Mutating a helical minibinder against a bacterial nucleotidyl transferase domain

The target is a bacterial protein annotated as containing a polymerase nucleotidyl transferase domain. Its binding site combines helical surfaces with neighbouring strands and loops, and mixes exposed hydrophobic side chains with charged ones.

Target sequence: MASDWKKILESKQVQLTEFCQHYRVLKMELFGSATGDNFDEEKSDLDFLVQFTPMSPVEYANCFFGLREALNKLFNRSIDLVEINSIRNPYFLQSIEKSRVILYAA

The starting binder, 74 residues long: MKELIKELRKEQAKMFFEIAKEYFESIKGDDKETLREAARFISYAVILASEAGEKEKVEELKEMIYKIKKRLAQ

Backbone model:
Amino acid sequence: MASDWKKILESKQVQLTEFCQHYRVLKMELFGSATGDNFDEEKSDLDFLVQFTPMSPVEYANCFFGLREALNKLFNRSIDLVEINSIRNPYFLQSIEKSRVILYAA
Amino acid sequence: MKELIKELRKEQAKMFFEIAKEYFESIKGDDKETLREAARFISYAVILASEAGEKEKVEELKEMIYKIKKRLAQ
């Protein structure tokens, strides 16, 4: 049920906000199965879409991998982290449009 | 969805690979902090290439790291 991922995210909202501020996130969204009826609380991946502030390639790598590790530890499960500016496939953005849910916006 | 995420992983791995190549080619001299920073970035590129199943890119990136580590040991 979609309400279960909302309860998980609500219980961790403070830490999520702190991570987004620390890793210079402009916007973070949830997408994929976590926003639908087929979410398996124990096994489903959490798929995050993120936009960072402009930064150097080294800063980007540190922020991307740091955030991915922090989210993995926070939610204790497999996660995918997608940075919006790395997307070259227009079908990807189109395919997730109906499932996107905003979690953080600076 | 899973197939699209796999394609995204390949595109991201390609982006990091190209940046790693440019970074490796731009490092000159023996400034150890610059060498360590480059090795750290290229190590991130290895992770993404490995997760994307890009075996040729993984080997190329590992060679870059090996060369940097040799320079660091001097």

All structures and binding outcomes here are computed; none has been measured. Each round mutates the best design so far, the incumbent, and is judged against it.

The binder presents two helices. Its first runs from the target's F31 and F92, past D80 and V82, to Y60 and P57. Its second lies along the target's V58, A61 and F65, with binder E51 forming a salt bridge to target R68.

Round 1 is E11N, and by the model the binder is about as likely to bind as before. The glutamate, in the first helix, only grazes the target's R88, and the asparagine only grazes its S86. A salt bridge from binder K2 to target D45 also goes, at no evident cost. The starting design remains the incumbent.

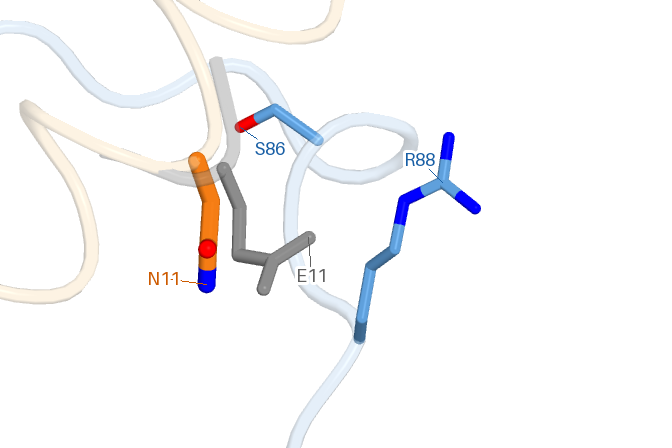
E11N near target S86 and R88, with the old side chain gray, the new one orange and target residues blue. In every panel, a dashed line is a polar contact in that particular model; the text follows the consensus of the predictions, so the two can differ.

Round 2 tries M1I + Q12A + E51G, which the model finds much less likely to bind. In the incumbent, M1 lies on the target's F31 and I96, Q12 on its F64, and E51 pairs with its R68. The mutant cannot be placed reliably, so its contacts are unknown. Losing a charge pair while putting a flexible glycine in a helix could hurt, but the mutations cannot be separated.

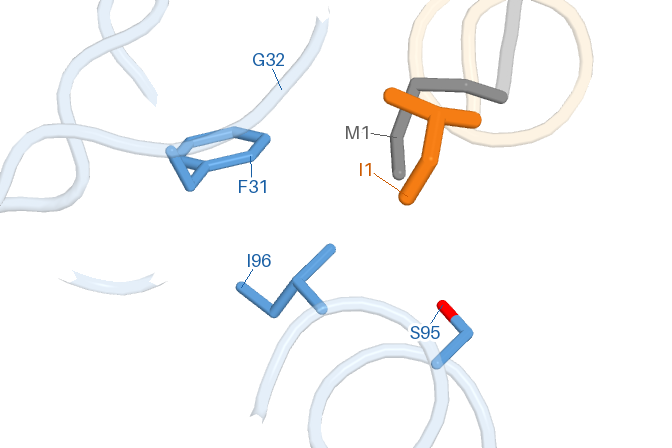
M1I with target F31, G32, S95 and I96.

In round 3, I19W makes binding more likely, by the model. The isoleucine in the first helix reaches the target's P57, whereas tryptophan covers both P57 and Y60. A broad indole suits a proline ring and an aromatic neighbour, and the extra buried surface probably explains the gain. This mutant becomes the incumbent.

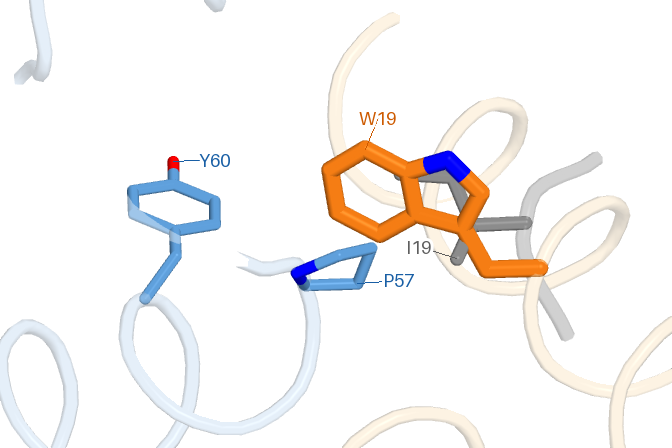
I19W with target P57 and Y60.

Round 4 brings R40G + F41E + Y44W + E51D, and the predicted chance of binding falls sharply. All are in the second helix, where R40 skims the target's N62, F41 covers its P57, V58 and A61, and Y44 rests on its A61 and F65 while hydrogen bonding to N62. No dependable complex emerges. A carboxylate at 41 would face a nonpolar patch, and aspartate at 51 has less reach toward target R68; either may contribute.

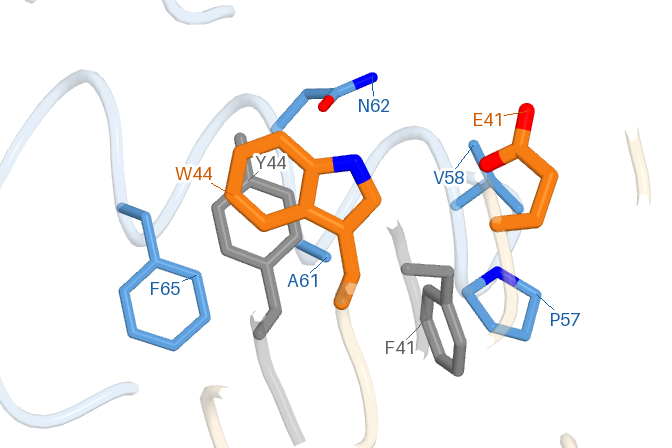
Y44W and F41E with target P57, V58, A61, N62 and F65.

With M1Y + R9M + Q12H + F16E in round 5, the model rates binding far less likely. Besides altering the N-terminus, these mutations remove R9's salt bridge to target D80, replace a glutamine that now hydrogen bonds to target Y60, and put a charge where F16 sits on the target's Y60, A61 and F65. Burying that charge looks costly, though there is no trustworthy pose in which to check.

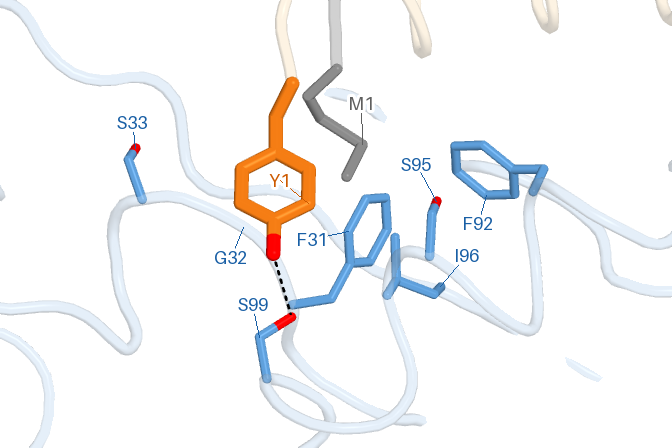
M1Y among target F31, F92, S95 and I96.

Round 6, L8A + Q12E + Y44F, yields a design more likely to bind, by the model. Alanine gives up most of the leucine's packing on the target's V82, I87 and F92. E12 keeps the hydrogen bond to target Y60 and leans on S86, although it sits near the target's like-charged E83. F44 stays on target A61 and F65 without the hydrogen bond to N62. Meanwhile binder L4, I5 and E11 gain packing on target N89, F92 and S86, respectively. Perhaps a smaller residue at 8 lets the helix settle differently, but no mutation can be credited alone. All three carry forward.

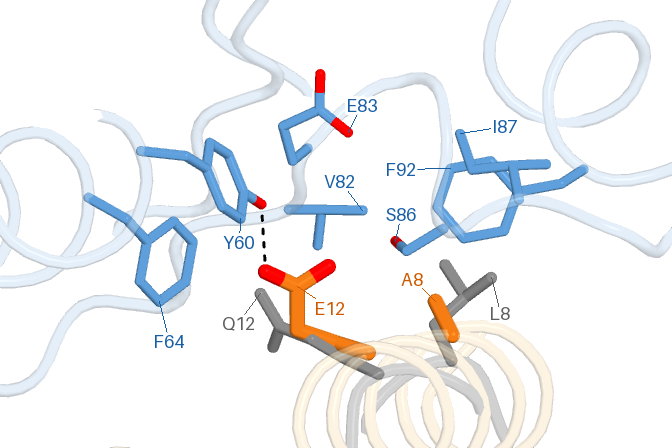
Q12E and L8A with target Y60, F64, V82, E83, S86, I87 and F92.

Round 7 tests I5K + E11A + E12R + F44Y, and the result is less likely to bind in the model. K5 makes salt bridges to the target's D47 and D80, Y44 regains the hydrogen bond to its N62, and R12 bonds to the backbone of its L81. However, A11 forfeits the salt bridge that E11 now makes with target R88, R12 approaches the target's positive R68, and binder F16 leaves target F65. The new polar contacts apparently fail to cover these costs.

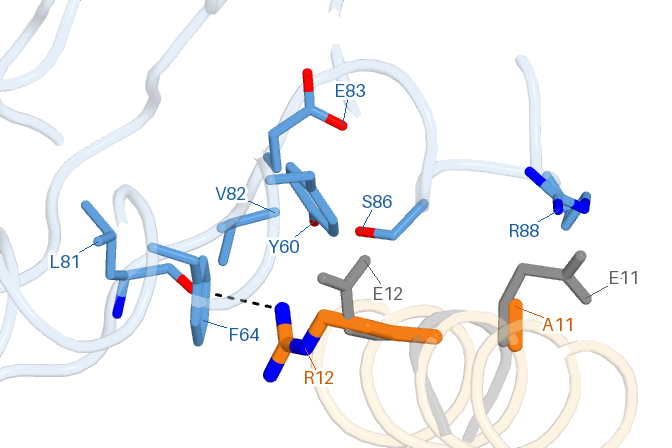
E12R and E11A with target Y60, F64, L81, E83, S86 and R88.

For round 8 the mutations are E37D + F41M + L48K, which leave the binder much less likely to bind, by the model. The original residues line the second helix: E37 against the target's V58, F41 over its P57, V58 and A61, and L48 on its F65. The mutant's position is too uncertain to read. Lysine in place of a leucine on an aromatic ring is one plausible liability.

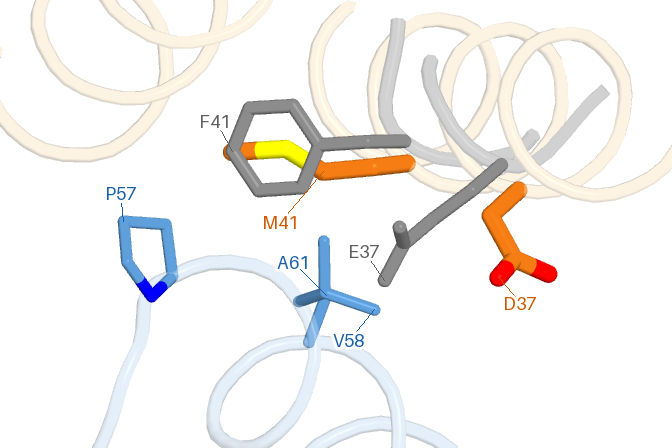
F41M and E37D with target P57, V58 and A61.

A8H, in round 9, leaves the modelled likelihood of binding essentially unchanged. Histidine fills the space against the target's V82, I87 and F92 and hydrogen bonds to its S86. Other contacts shift, with binder M1 moving from target I96 to F92 and S95, and binder L4 and E11 losing their packing on target N89 and S86. There is evidently room for a larger residue here, with no net benefit, and the incumbent keeps alanine.

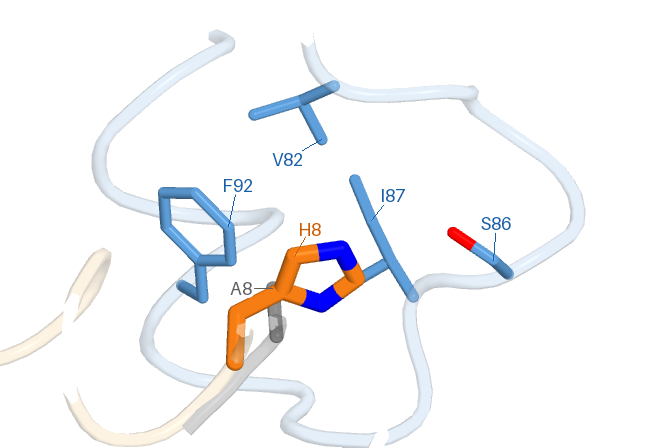
A8H with target V82, S86, I87 and F92.

Round 10 combines L4V + A8D + M15H + W19M, and binding becomes far less likely, by the model. No convincing pose is found. The mutations shorten L4, which lies on the target's N89 and F92, put a charge beside its V82, alter M15 against its S86, and remove the indole from its P57 and Y60. Thinner hydrophobic cover along the first helix is a reasonable guess at the cause.

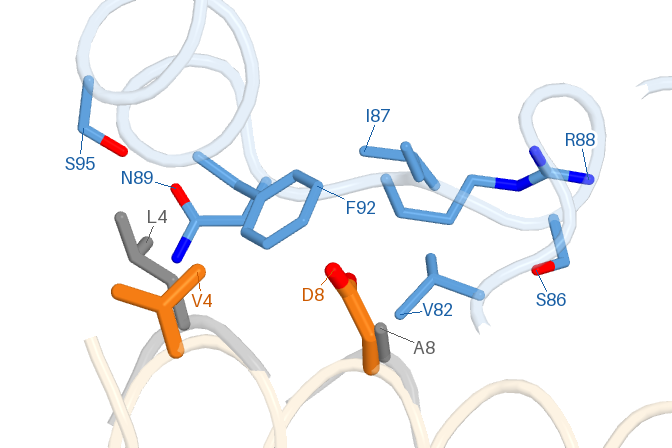
L4V and A8D with target V82, S86, I87, N89 and F92.

The model also judges round 11, A8M + W19F + I47V + E51D, much less likely to bind. Methionine adds bulk near the target's V82, while the other mutations shrink the side chains meeting its P57 and Y60, its F65, and its R68. Each looks conservative, yet together they leave no reliable complex. Since position 8 accepts both leucine and histidine, I suspect the combined loss of reach more than the methionine.

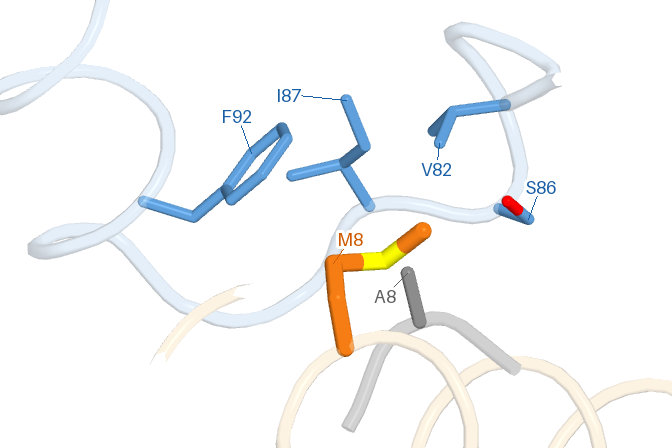
A8M with target V82, S86, I87 and F92.

Round 12 makes E7I + R9E + W19H + E37M, for a steep drop in the predicted likelihood of binding. I7 cannot hydrogen bond to the target's N89 as the glutamate does, and E9 turns the salt bridge with its D80 into a like-charge encounter. H19 keeps target P57 but loses Y60, mirroring round 3, and M37 leaves target V58. Any of these could contribute, and new contacts from binder E11 and E12 to the target's R88 backbone and F64 do not rescue the design.

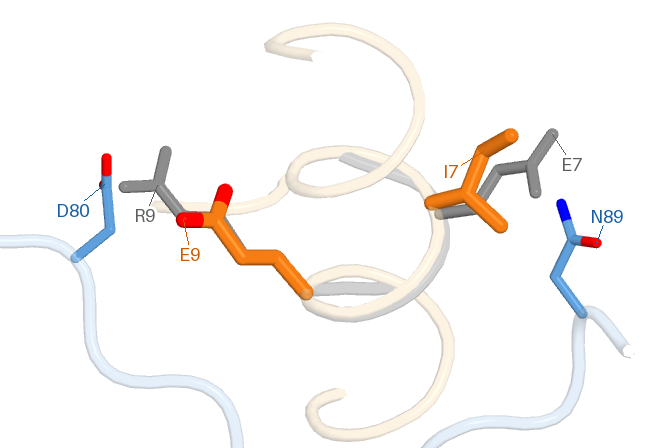
R9E and E7I with target D80 and N89.

Round 13 introduces E12L + I27A + F41L + F44K, and this design is more likely to bind, by the model. Leucine at 12 trades the hydrogen bond to target Y60 for packing on F64, and takes a negative charge away from the target's E83. L41 stays on target P57 and V58, and K44 on F65, presumably through its aliphatic stem; both let go of A61. Loop position 27 has no consistent contact before or after. Binder I5 and M15 also gain target V82 and N85, and the backbone of A8 hydrogen bonds to target S86. E12L offers the readiest explanation, but it is not tested alone. All four enter the incumbent.

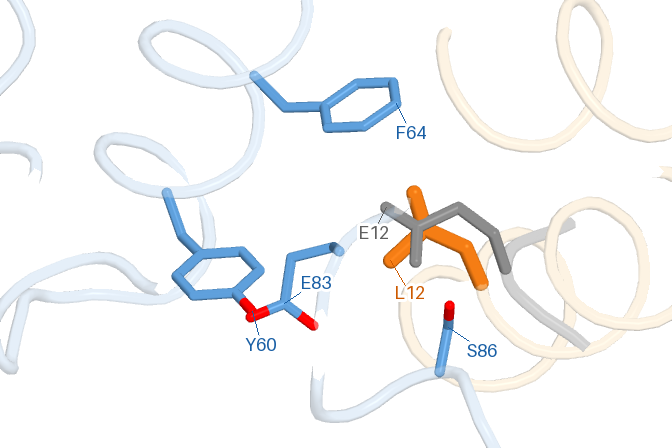
E12L with target Y60, F64, E83 and S86.

In round 14, R9K + E11I + R40E + L41A makes the binder far less likely to bind in the model. K9 preserves the salt bridge to target D80, and E40 merely brushes target N62. I11 still lies against the target's S86 and R88 but cannot pair with the arginine's charge, while A41 no longer reaches its P57 and V58. These losses seem the likeliest causes, and they are not offset by binder K44 finding target A61 and N62.

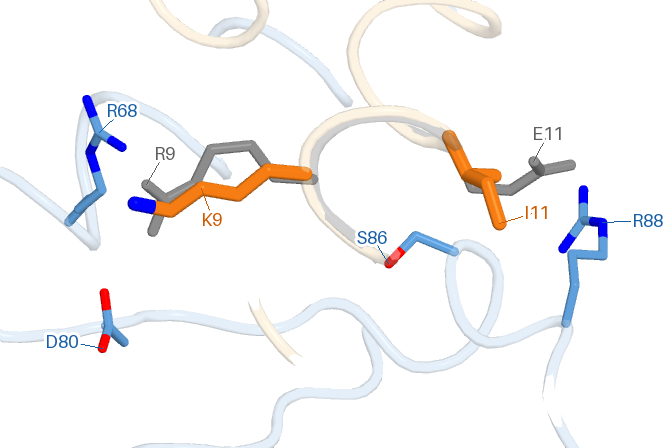
E11I and R9K with target R68, D80, S86 and R88.

Round 15 is M1N, which the model considers neither more nor less likely to bind. Methionine's packing on the target's F31 and I96 gives way to glancing contacts with F31, G32 and S95. The binder's N-terminal residue therefore seems to contribute little. The incumbent retains methionine.

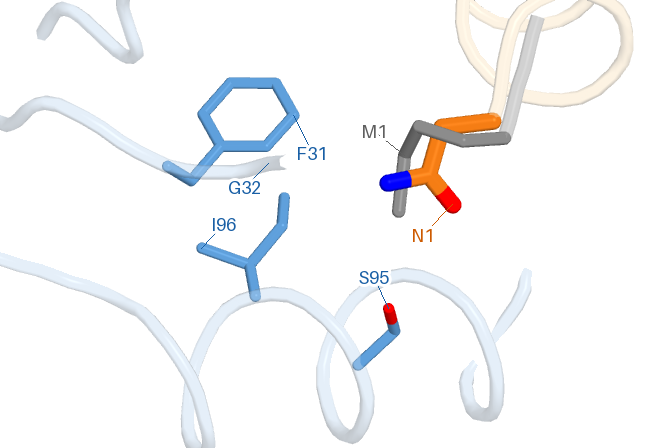
M1N with target F31, G32, S95 and I96.

M1V + L4T + R9H + E11Y, in round 16, is much less likely to bind, by the model. V1 hardly engages the target, and T4 keeps target F92 but loses N89. H9 swaps the salt bridge with target D80 for a hydrogen bond to the L81 backbone, and Y11 lies on target R88 without a complementary charge. Binder A8, L12 and M15 also lose interactions with the target's N85 and S86. Given round 15, I would look to the lost salt bridges and loosened helix before position 1.

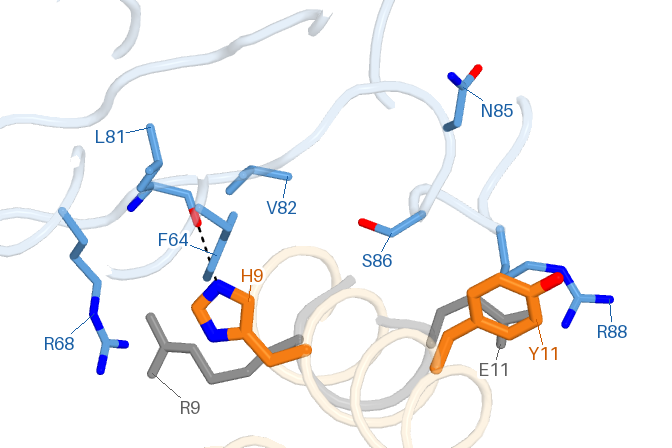
E11Y and R9H with target R68, L81, N85, S86 and R88.

Round 17 applies E7L + A8L + E11G + K44Y, and the model's prospect of binding drops a long way. L8 recovers the target's V82, I87 and F92, and Y44 its A61 and N62. But L7 and G11 lose hold of the target's N89 and R88, position 8 loses its backbone bond to target S86, and binder R9 loses its salt bridge to target D80. Restored packing appears a poor exchange for these polar contacts, and glycine may also weaken the helix.

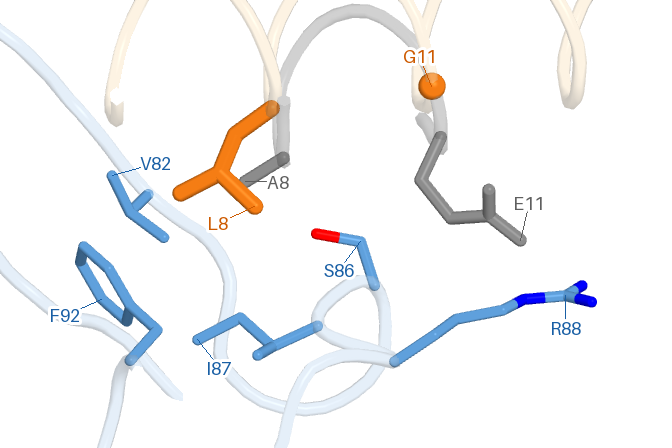
A8L and E11G with target V82, S86, I87, R88 and F92.

The best design overall comes from round 13 and differs from the start by L8A + Q12L + I19W + I27A + F41L + Y44K. By the model it is far more likely to bind than the starting binder, and its interface is confidently predicted.

Final sequence: MKELIKEARKELAKMFFEWAKEYFESAKGDDKETLREAARLISKAVILASEAGEKEKVEELKEMIYKIKKRLAQ

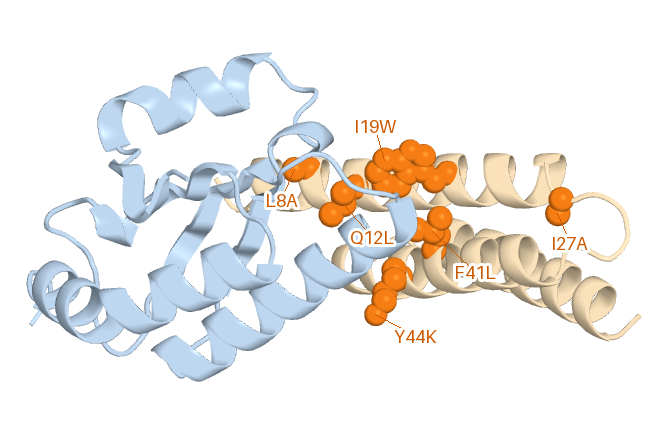
The whole final complex, with the target pale blue, the binder pale orange and side chains that differ from the start as orange spheres.

For this target, the predictions favor broad hydrophobic cover supported by matched charges. The clearest preference is tryptophan at binder position 19, over target P57 and Y60, the only gain traced to a single mutation. The best design also puts leucine at 12 on target F64, phenylalanine at 16 on target Y60 and A61, leucine at 41 on target P57 and V58, and I47 and L48 on target F65. Binder L4 and I5 cover target F92, alanine suffices at 8, and position 44 need not be aromatic. Position 1 tolerates a polar residue.

Among polar contacts, the predictions favor keeping a positive residue at binder 9 for target D80, and glutamates at 7, 11 and 51 for target N89, R88 and R68, although position 11 tolerates asparagine in the starting design, before its salt bridge forms. They argue against acids at 9, 16 or 41, arginine at 12, glycine within the helices, and shrinking several contact residues together. These cautions come from combined mutations, so each is less certain than the preference for tryptophan.